# Mutating a nanobody against bacterial DNA primase

Target, bacterial DNA primase (possibly a single domain): MAHQSHLRPDSARIGTIDFPTVNRAALAALPALLGRWLPDGKKQGHEWVSRNPKRGDRKPGSFSVNLNTGRWADFAEADARGGDVISLAAYLASVTQYEAACELAKMLGLKGGAE

Starting nanobody: EVQLQASGGGLVQAGGSLRLSCAASGRTSDIWFTAWFRQAPGKEREFVTAILWSSGRTSYTDSVKGRFTISRDNAKNTVYLEMNSLKPEDTAVYYCATLDMSSAPTVRYAEGYAYWGQGTQVTVSS

The site was largely helical, with a hydrophobic surface formed by target Trp37, Leu92, Ala93, Val95, Leu104 and Met107, and charges at Arg36, Glu99, Glu103 and Lys106. The nanobody's CDR1 lay against Ala93, Val95, Glu103 and Lys106, CDR2 faced Glu99, and CDR3 covered Trp37 and reached the Pro53 loop.

All structures and binding effects described here were computed, not measured. Residues are numbered sequentially along each chain, without an antibody numbering scheme. Each design was compared with its parent, the best design up to that point.

## Design 1: W32F/L52M

With W32F/L52M, the modelled interaction got much stronger. In CDR1, Phe32 kept tryptophan's contacts with target Ala93, Val95 and Glu103 using a smaller ring. In CDR2, Met52 touched target Glu99, as leucine had, and also reached Glu103. Its longer, flexible chain may fit better along the glutamates' carbon stems, although either mutation could explain the gain. This design became the parent.

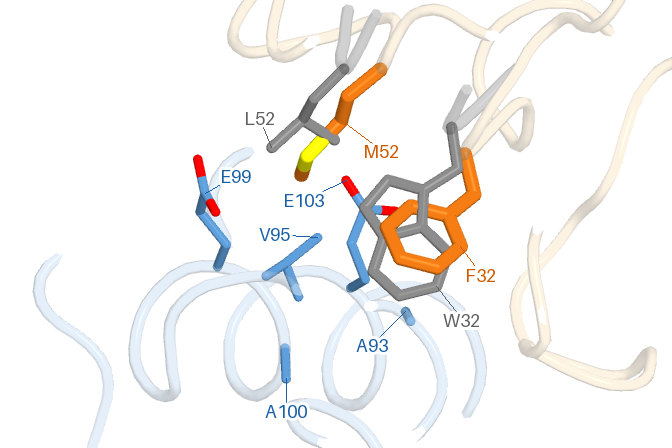
W32F/L52M with target Ala93, Val95, Glu99 and Glu103, showing old side chains in gray, new ones in orange and target residues in blue. Each close-up shows one of several predicted models, with close polar atoms joined by dashes; the discussion ignores those that don't recur across predictions.

## Design 2: P105W/T106V

P105W/T106V scored below the parent. In CDR3, Trp105 kept proline's contact with target Trp37 and its backbone hydrogen bond to Ala93, but left Leu92 for Ala89, Ala100, Glu103 and Leu104. Val106 held target Pro53 and lost Leu92. Binder Met101 also lost its hold on target Trp37, suggesting that the bulky indole gained contacts at a neighbor's expense.

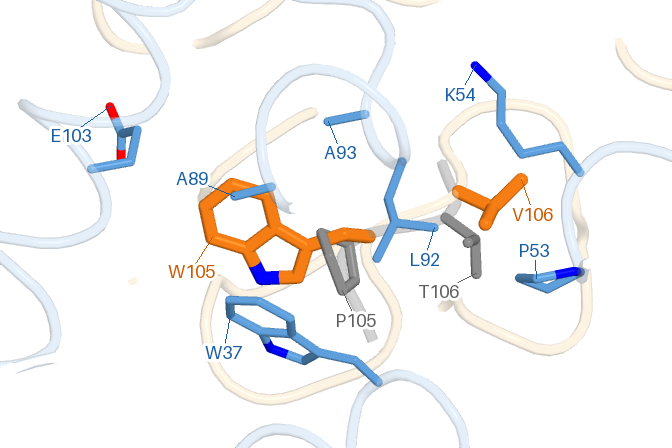
P105W/T106V with target Trp37, Pro53, Ala89, Leu92, Ala93 and Glu103.

## Design 3: A104V/P105K

A104V/P105K was a far poorer predicted binder. Val104 rested against target Trp37 and Ala93, where alanine had only grazed Arg36 and Trp37. Lys105, however, traded all of proline's contacts for target Pro39, and binder Thr106 lost target Pro53 and Leu92. This stretch of CDR3 had probably shifted out of place.

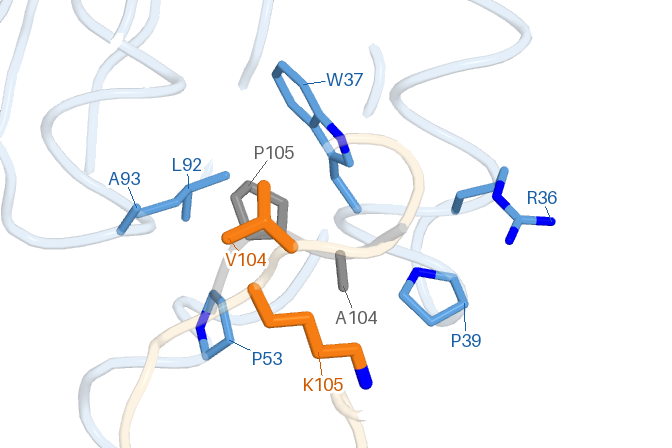
A104V/P105K with target Trp37, Pro39, Pro53, Leu92 and Ala93.

## Design 4: M52I/S55D

M52I/S55D was predicted to bind much more weakly, and the nanobody could not be placed reliably. In the parent, Met52 touched target Glu99 and Glu103, while Ser55 hydrogen-bonded to Glu99. Aspartate would bring a like charge to these glutamates, and branched isoleucine has less reach than methionine. Either could have hurt.

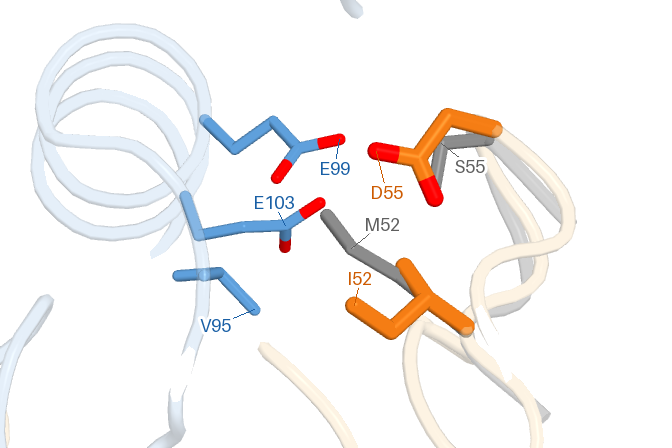
M52I/S55D laid onto the parent's pose, with target Val95, Glu99 and Glu103.

## Design 5: F33Q/S55H

The F33Q/S55H design scored far below the parent. Its binding mode was uncertain, leaving only the old contacts as clues. Glutamine removed the aromatic ring that binder Phe33 had set against target Val95, and histidine may have been too large to reproduce serine's hydrogen bond to target Glu99.

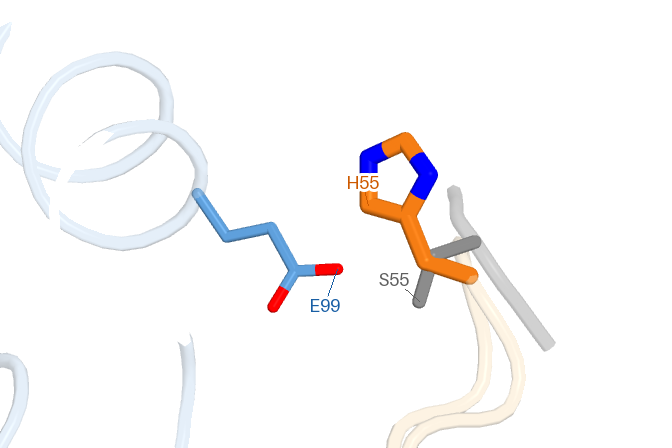
S55H with target Glu99.

## Design 6: R57H/M101V

R57H/M101V made the modelled interaction much weaker, with no dependable structure for the complex. Binder Arg57 had touched target Val95 and formed a salt bridge with Glu99, which a shorter, mostly neutral histidine would struggle to keep. Binder Met101 had spanned target Trp37, Glu103, Leu104 and Met107, probably beyond valine's reach.

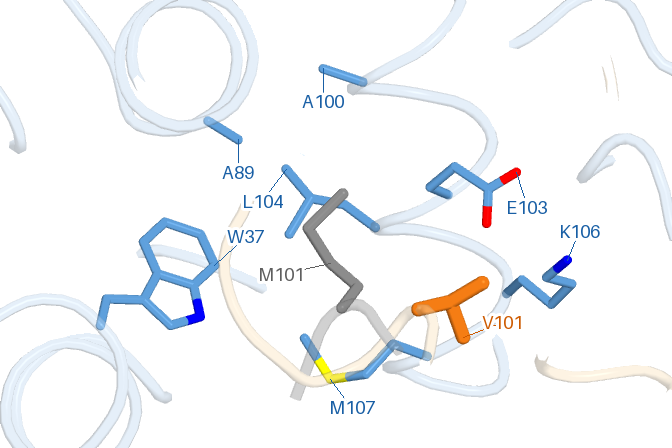
M101V laid onto the parent's pose, with target Trp37, Glu103, Leu104 and Met107.

## Design 7: S102A/Y109L

S102A/Y109L was predicted to bind more tightly. In CDR3, Ala102 kept serine's contact with target Met107 and regained a backbone hydrogen bond to Arg36 seen in the starting design. Leu109 stayed against target Pro53 without tyrosine's hydrogen bond, and binder Met101 added target Ala89. Nonpolar side chains plausibly suited their methionine and proline partners, though neither mutation was tested alone. Both were carried forward.

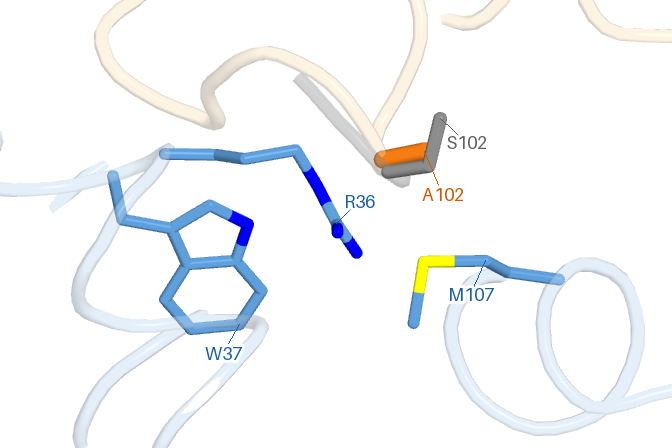
S102A with target Arg36, Trp37 and Met107.

## Design 8: F32W/V107G

Against the new parent, F32W/V107G was a much poorer predicted binder, and its position on the target was unresolved. Binder Phe32 and Val107 had both touched target Ala93. Glycine would remove one of those contacts and loosen CDR3. Tryptophan had been accommodated in the starting design, which casts suspicion on V107G without clearing F32W.

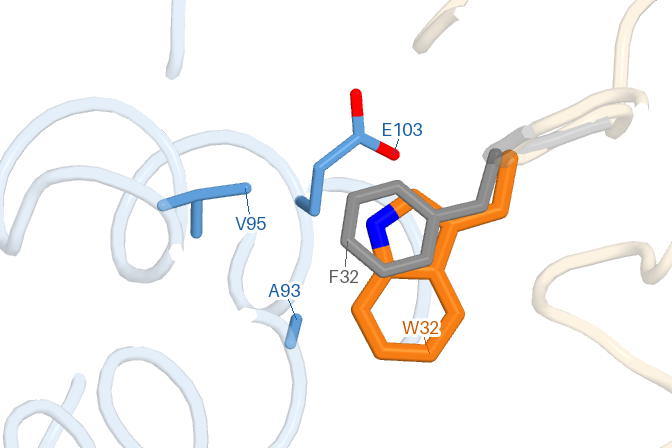
F32W laid onto the parent's pose, with target Ala93, Val95 and Glu103.

## Design 9: P105D/V107R

P105D/V107R scored far below the parent and gave no trustworthy complex. Binder Pro105 and Val107 had covered target Trp37, Leu92 and Ala93. Charged side chains are costly to bury against such a nonpolar surface, and losing proline's rigidity may have added to the penalty.

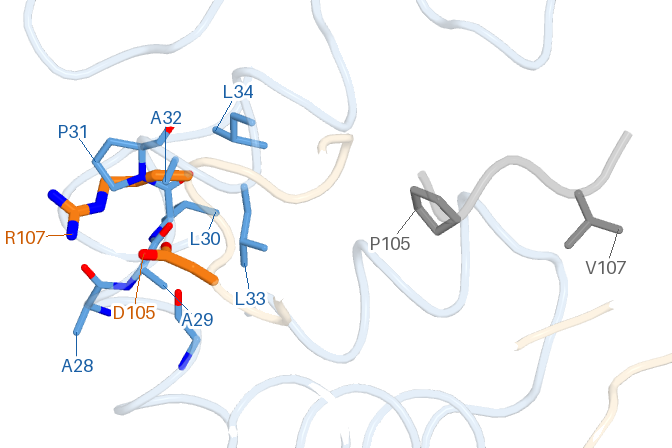
P105D/V107R laid onto the parent's pose, with target Ala26 and Ala28 through Leu34.

## Design 10: S29A/F32P

The modelled interaction got much weaker with S29A/F32P, and no clear binding mode emerged. Binder Ser29 had bonded to target Lys106 through its backbone, which alanine could in principle also do. Proline seems the likelier problem, since it would remove the aromatic contact with target Ala93 and Glu103 and constrain CDR1.

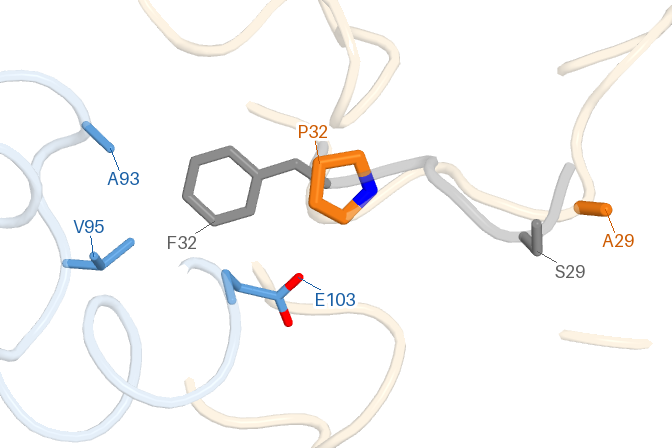
S29A/F32P with target Ala93, Val95 and Glu103.

## Design 11: S29D/P105S

S29D/P105S was predicted to bind far more weakly, with its placement left in doubt. Serine lacks the ring that binder Pro105 had pressed against target Trp37 and Leu92. Asp29 might have been expected to attract target Lys106, the partner of Ser29's backbone, but any such benefit did not rescue the pair.

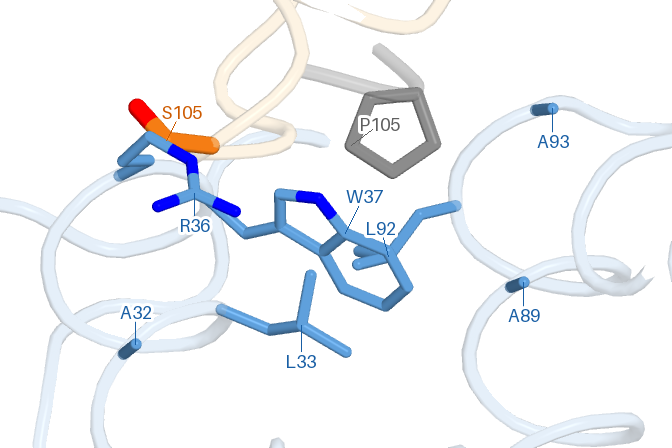
P105S laid onto the parent's pose, with target Trp37, Leu92 and Ala93.

## Design 12: D100T/S103N

D100T/S103N scored above the parent. In CDR3, neither Asp100 nor Thr100 touched the target consistently, and Asn103, like serine, only brushed target Arg36 and Trp37. Elsewhere, binder Ile31 gained a backbone hydrogen bond to target Lys106. The mutated residues' contacts did not explain the gain, which may reflect loop shape or the removal of a negative charge. This design became the parent.

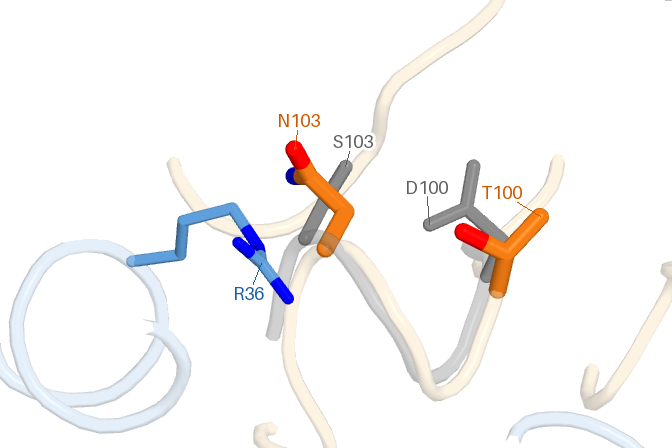
D100T/S103N with target Arg36.

## Design 13: A104V/T106R

A104V/T106R gave a far poorer predicted binder. Val104 made firmer contact with target Trp37 than alanine had, but Arg106 kept only Pro53 of threonine's two target partners, losing Leu92. Binder Leu109 also came away from target Pro53. The larger side chains may have crowded the loop.

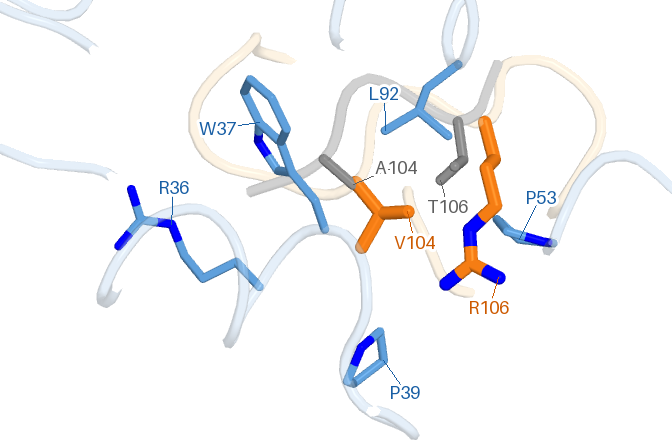
A104V/T106R with target Arg36, Trp37, Pro53 and Leu92.

## Design 14: D30V/A102L

With D30V/A102L, the modelled interaction got weaker. In CDR1, Val30 lost aspartate's marginal contact with target Lys106. Leu102 touched target Arg36 and Met107 but lacked alanine's backbone hydrogen bond to Arg36. The added bulk may have cost that bond, and removing a negative charge near Lys106 could also have mattered.

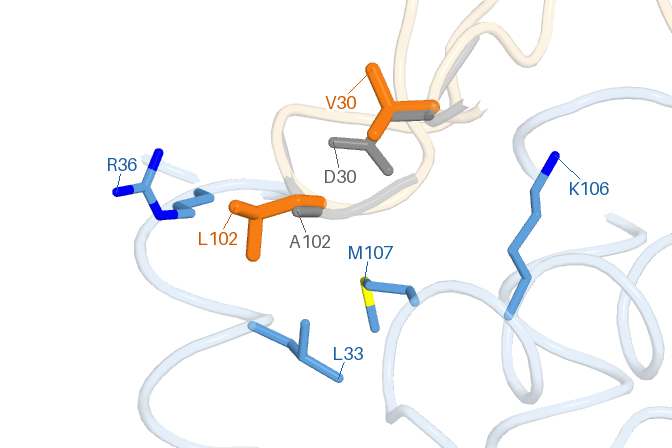
D30V/A102L with target Leu33, Arg36, Lys106 and Met107.

## Design 15: F32L/F33L

F32L/F33L scored far below the parent, and the complex could not be modelled with confidence. The two CDR1 phenylalanines had covered target Ala93, Val95 and Glu103. Leucine is also hydrophobic, so the size or flat shape of at least one ring probably mattered.

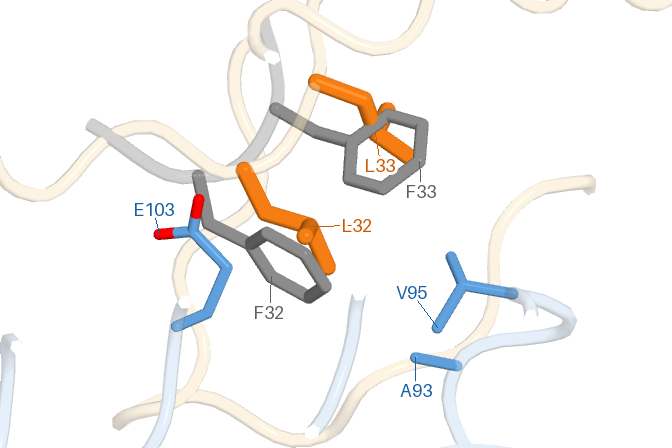
F32L/F33L with target Ala93, Val95 and Glu103.

## Design 16: I31F/P105S

I31F/P105S was predicted to bind more weakly. Phe31 preserved isoleucine's backbone hydrogen bond to target Lys106. Ser105 still touched target Trp37 and now bonded to its backbone, but lost Leu92 and the backbone bond to Ala93, while binder Met101 lost target Ala89. These losses point toward P105S, although it was not tested alone.

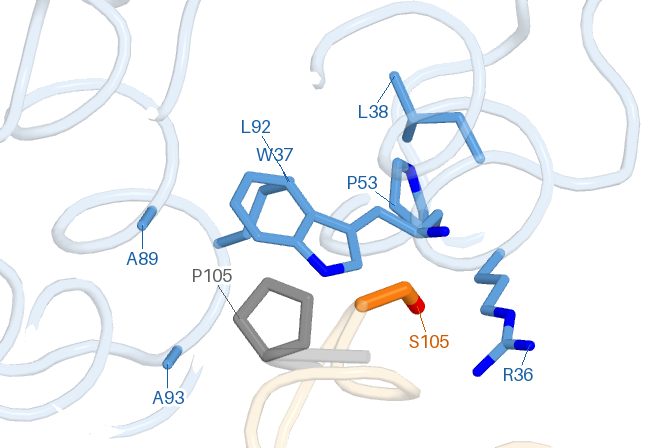
P105S with target Trp37, Ala89, Leu92 and Ala93.

## The final design: W32F/L52M/D100T/S102A/S103N/Y109L

Design 12 was the best overall, combining its own mutations with those of designs 1 and 7. It was predicted to bind much more tightly than the starting nanobody, with a confidently modelled interface.

Final nanobody: EVQLQASGGGLVQAGGSLRLSCAASGRTSDIFFTAWFRQAPGKEREFVTAIMWSSGRTSYTDSVKGRFTISRDNAKNTVYLEMNSLKPEDTAVYYCATLTMANAPTVRLAEGYAYWGQGTQVTVSS

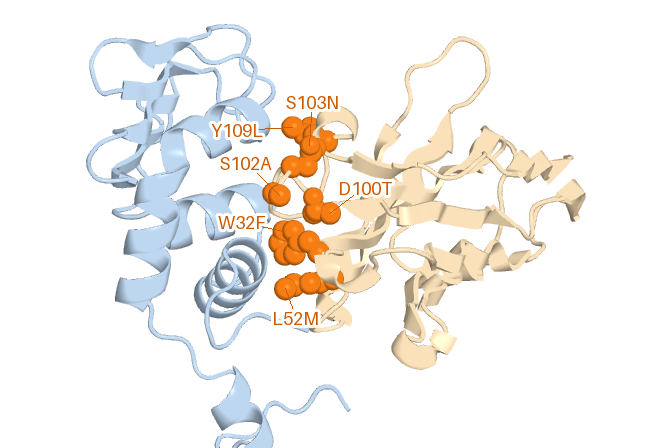
The final complex, with the target in pale blue, the nanobody in pale orange and side chains that differ from the start as orange spheres.

## What this target wants from a binder

Because mutations came in pairs, preferences at single positions remain inferences. In CDR1, the predictions favored phenylalanines at 32 and 33 against target Ala93, Val95 and Glu103, with the backbone at 29 and 31 bonding to target Lys106. In CDR2, they favored partners for target Glu99 and Glu103: flexible Met52, small hydrogen-bonding Ser54 and Ser55, and positively charged Arg57.

In CDR3, they favored long, nonpolar Met101 and rigid Pro105 against target Trp37, and small Ala102 beside target Arg36 and Met107. All three also made backbone hydrogen bonds. Uncharged Thr106, Val107 and Leu109 completed the interface over target Pro53, Leu92 and Ala93.

The predictions disfavored every design that replaced binder Pro105 or Ser55, removed an aromatic ring at 32 or 33, put valine at 104, or introduced charge at 105 to 107. Extra contacts from a larger side chain tended to be a poor trade when they came with lost backbone hydrogen bonds or the loss of a neighbor's contacts.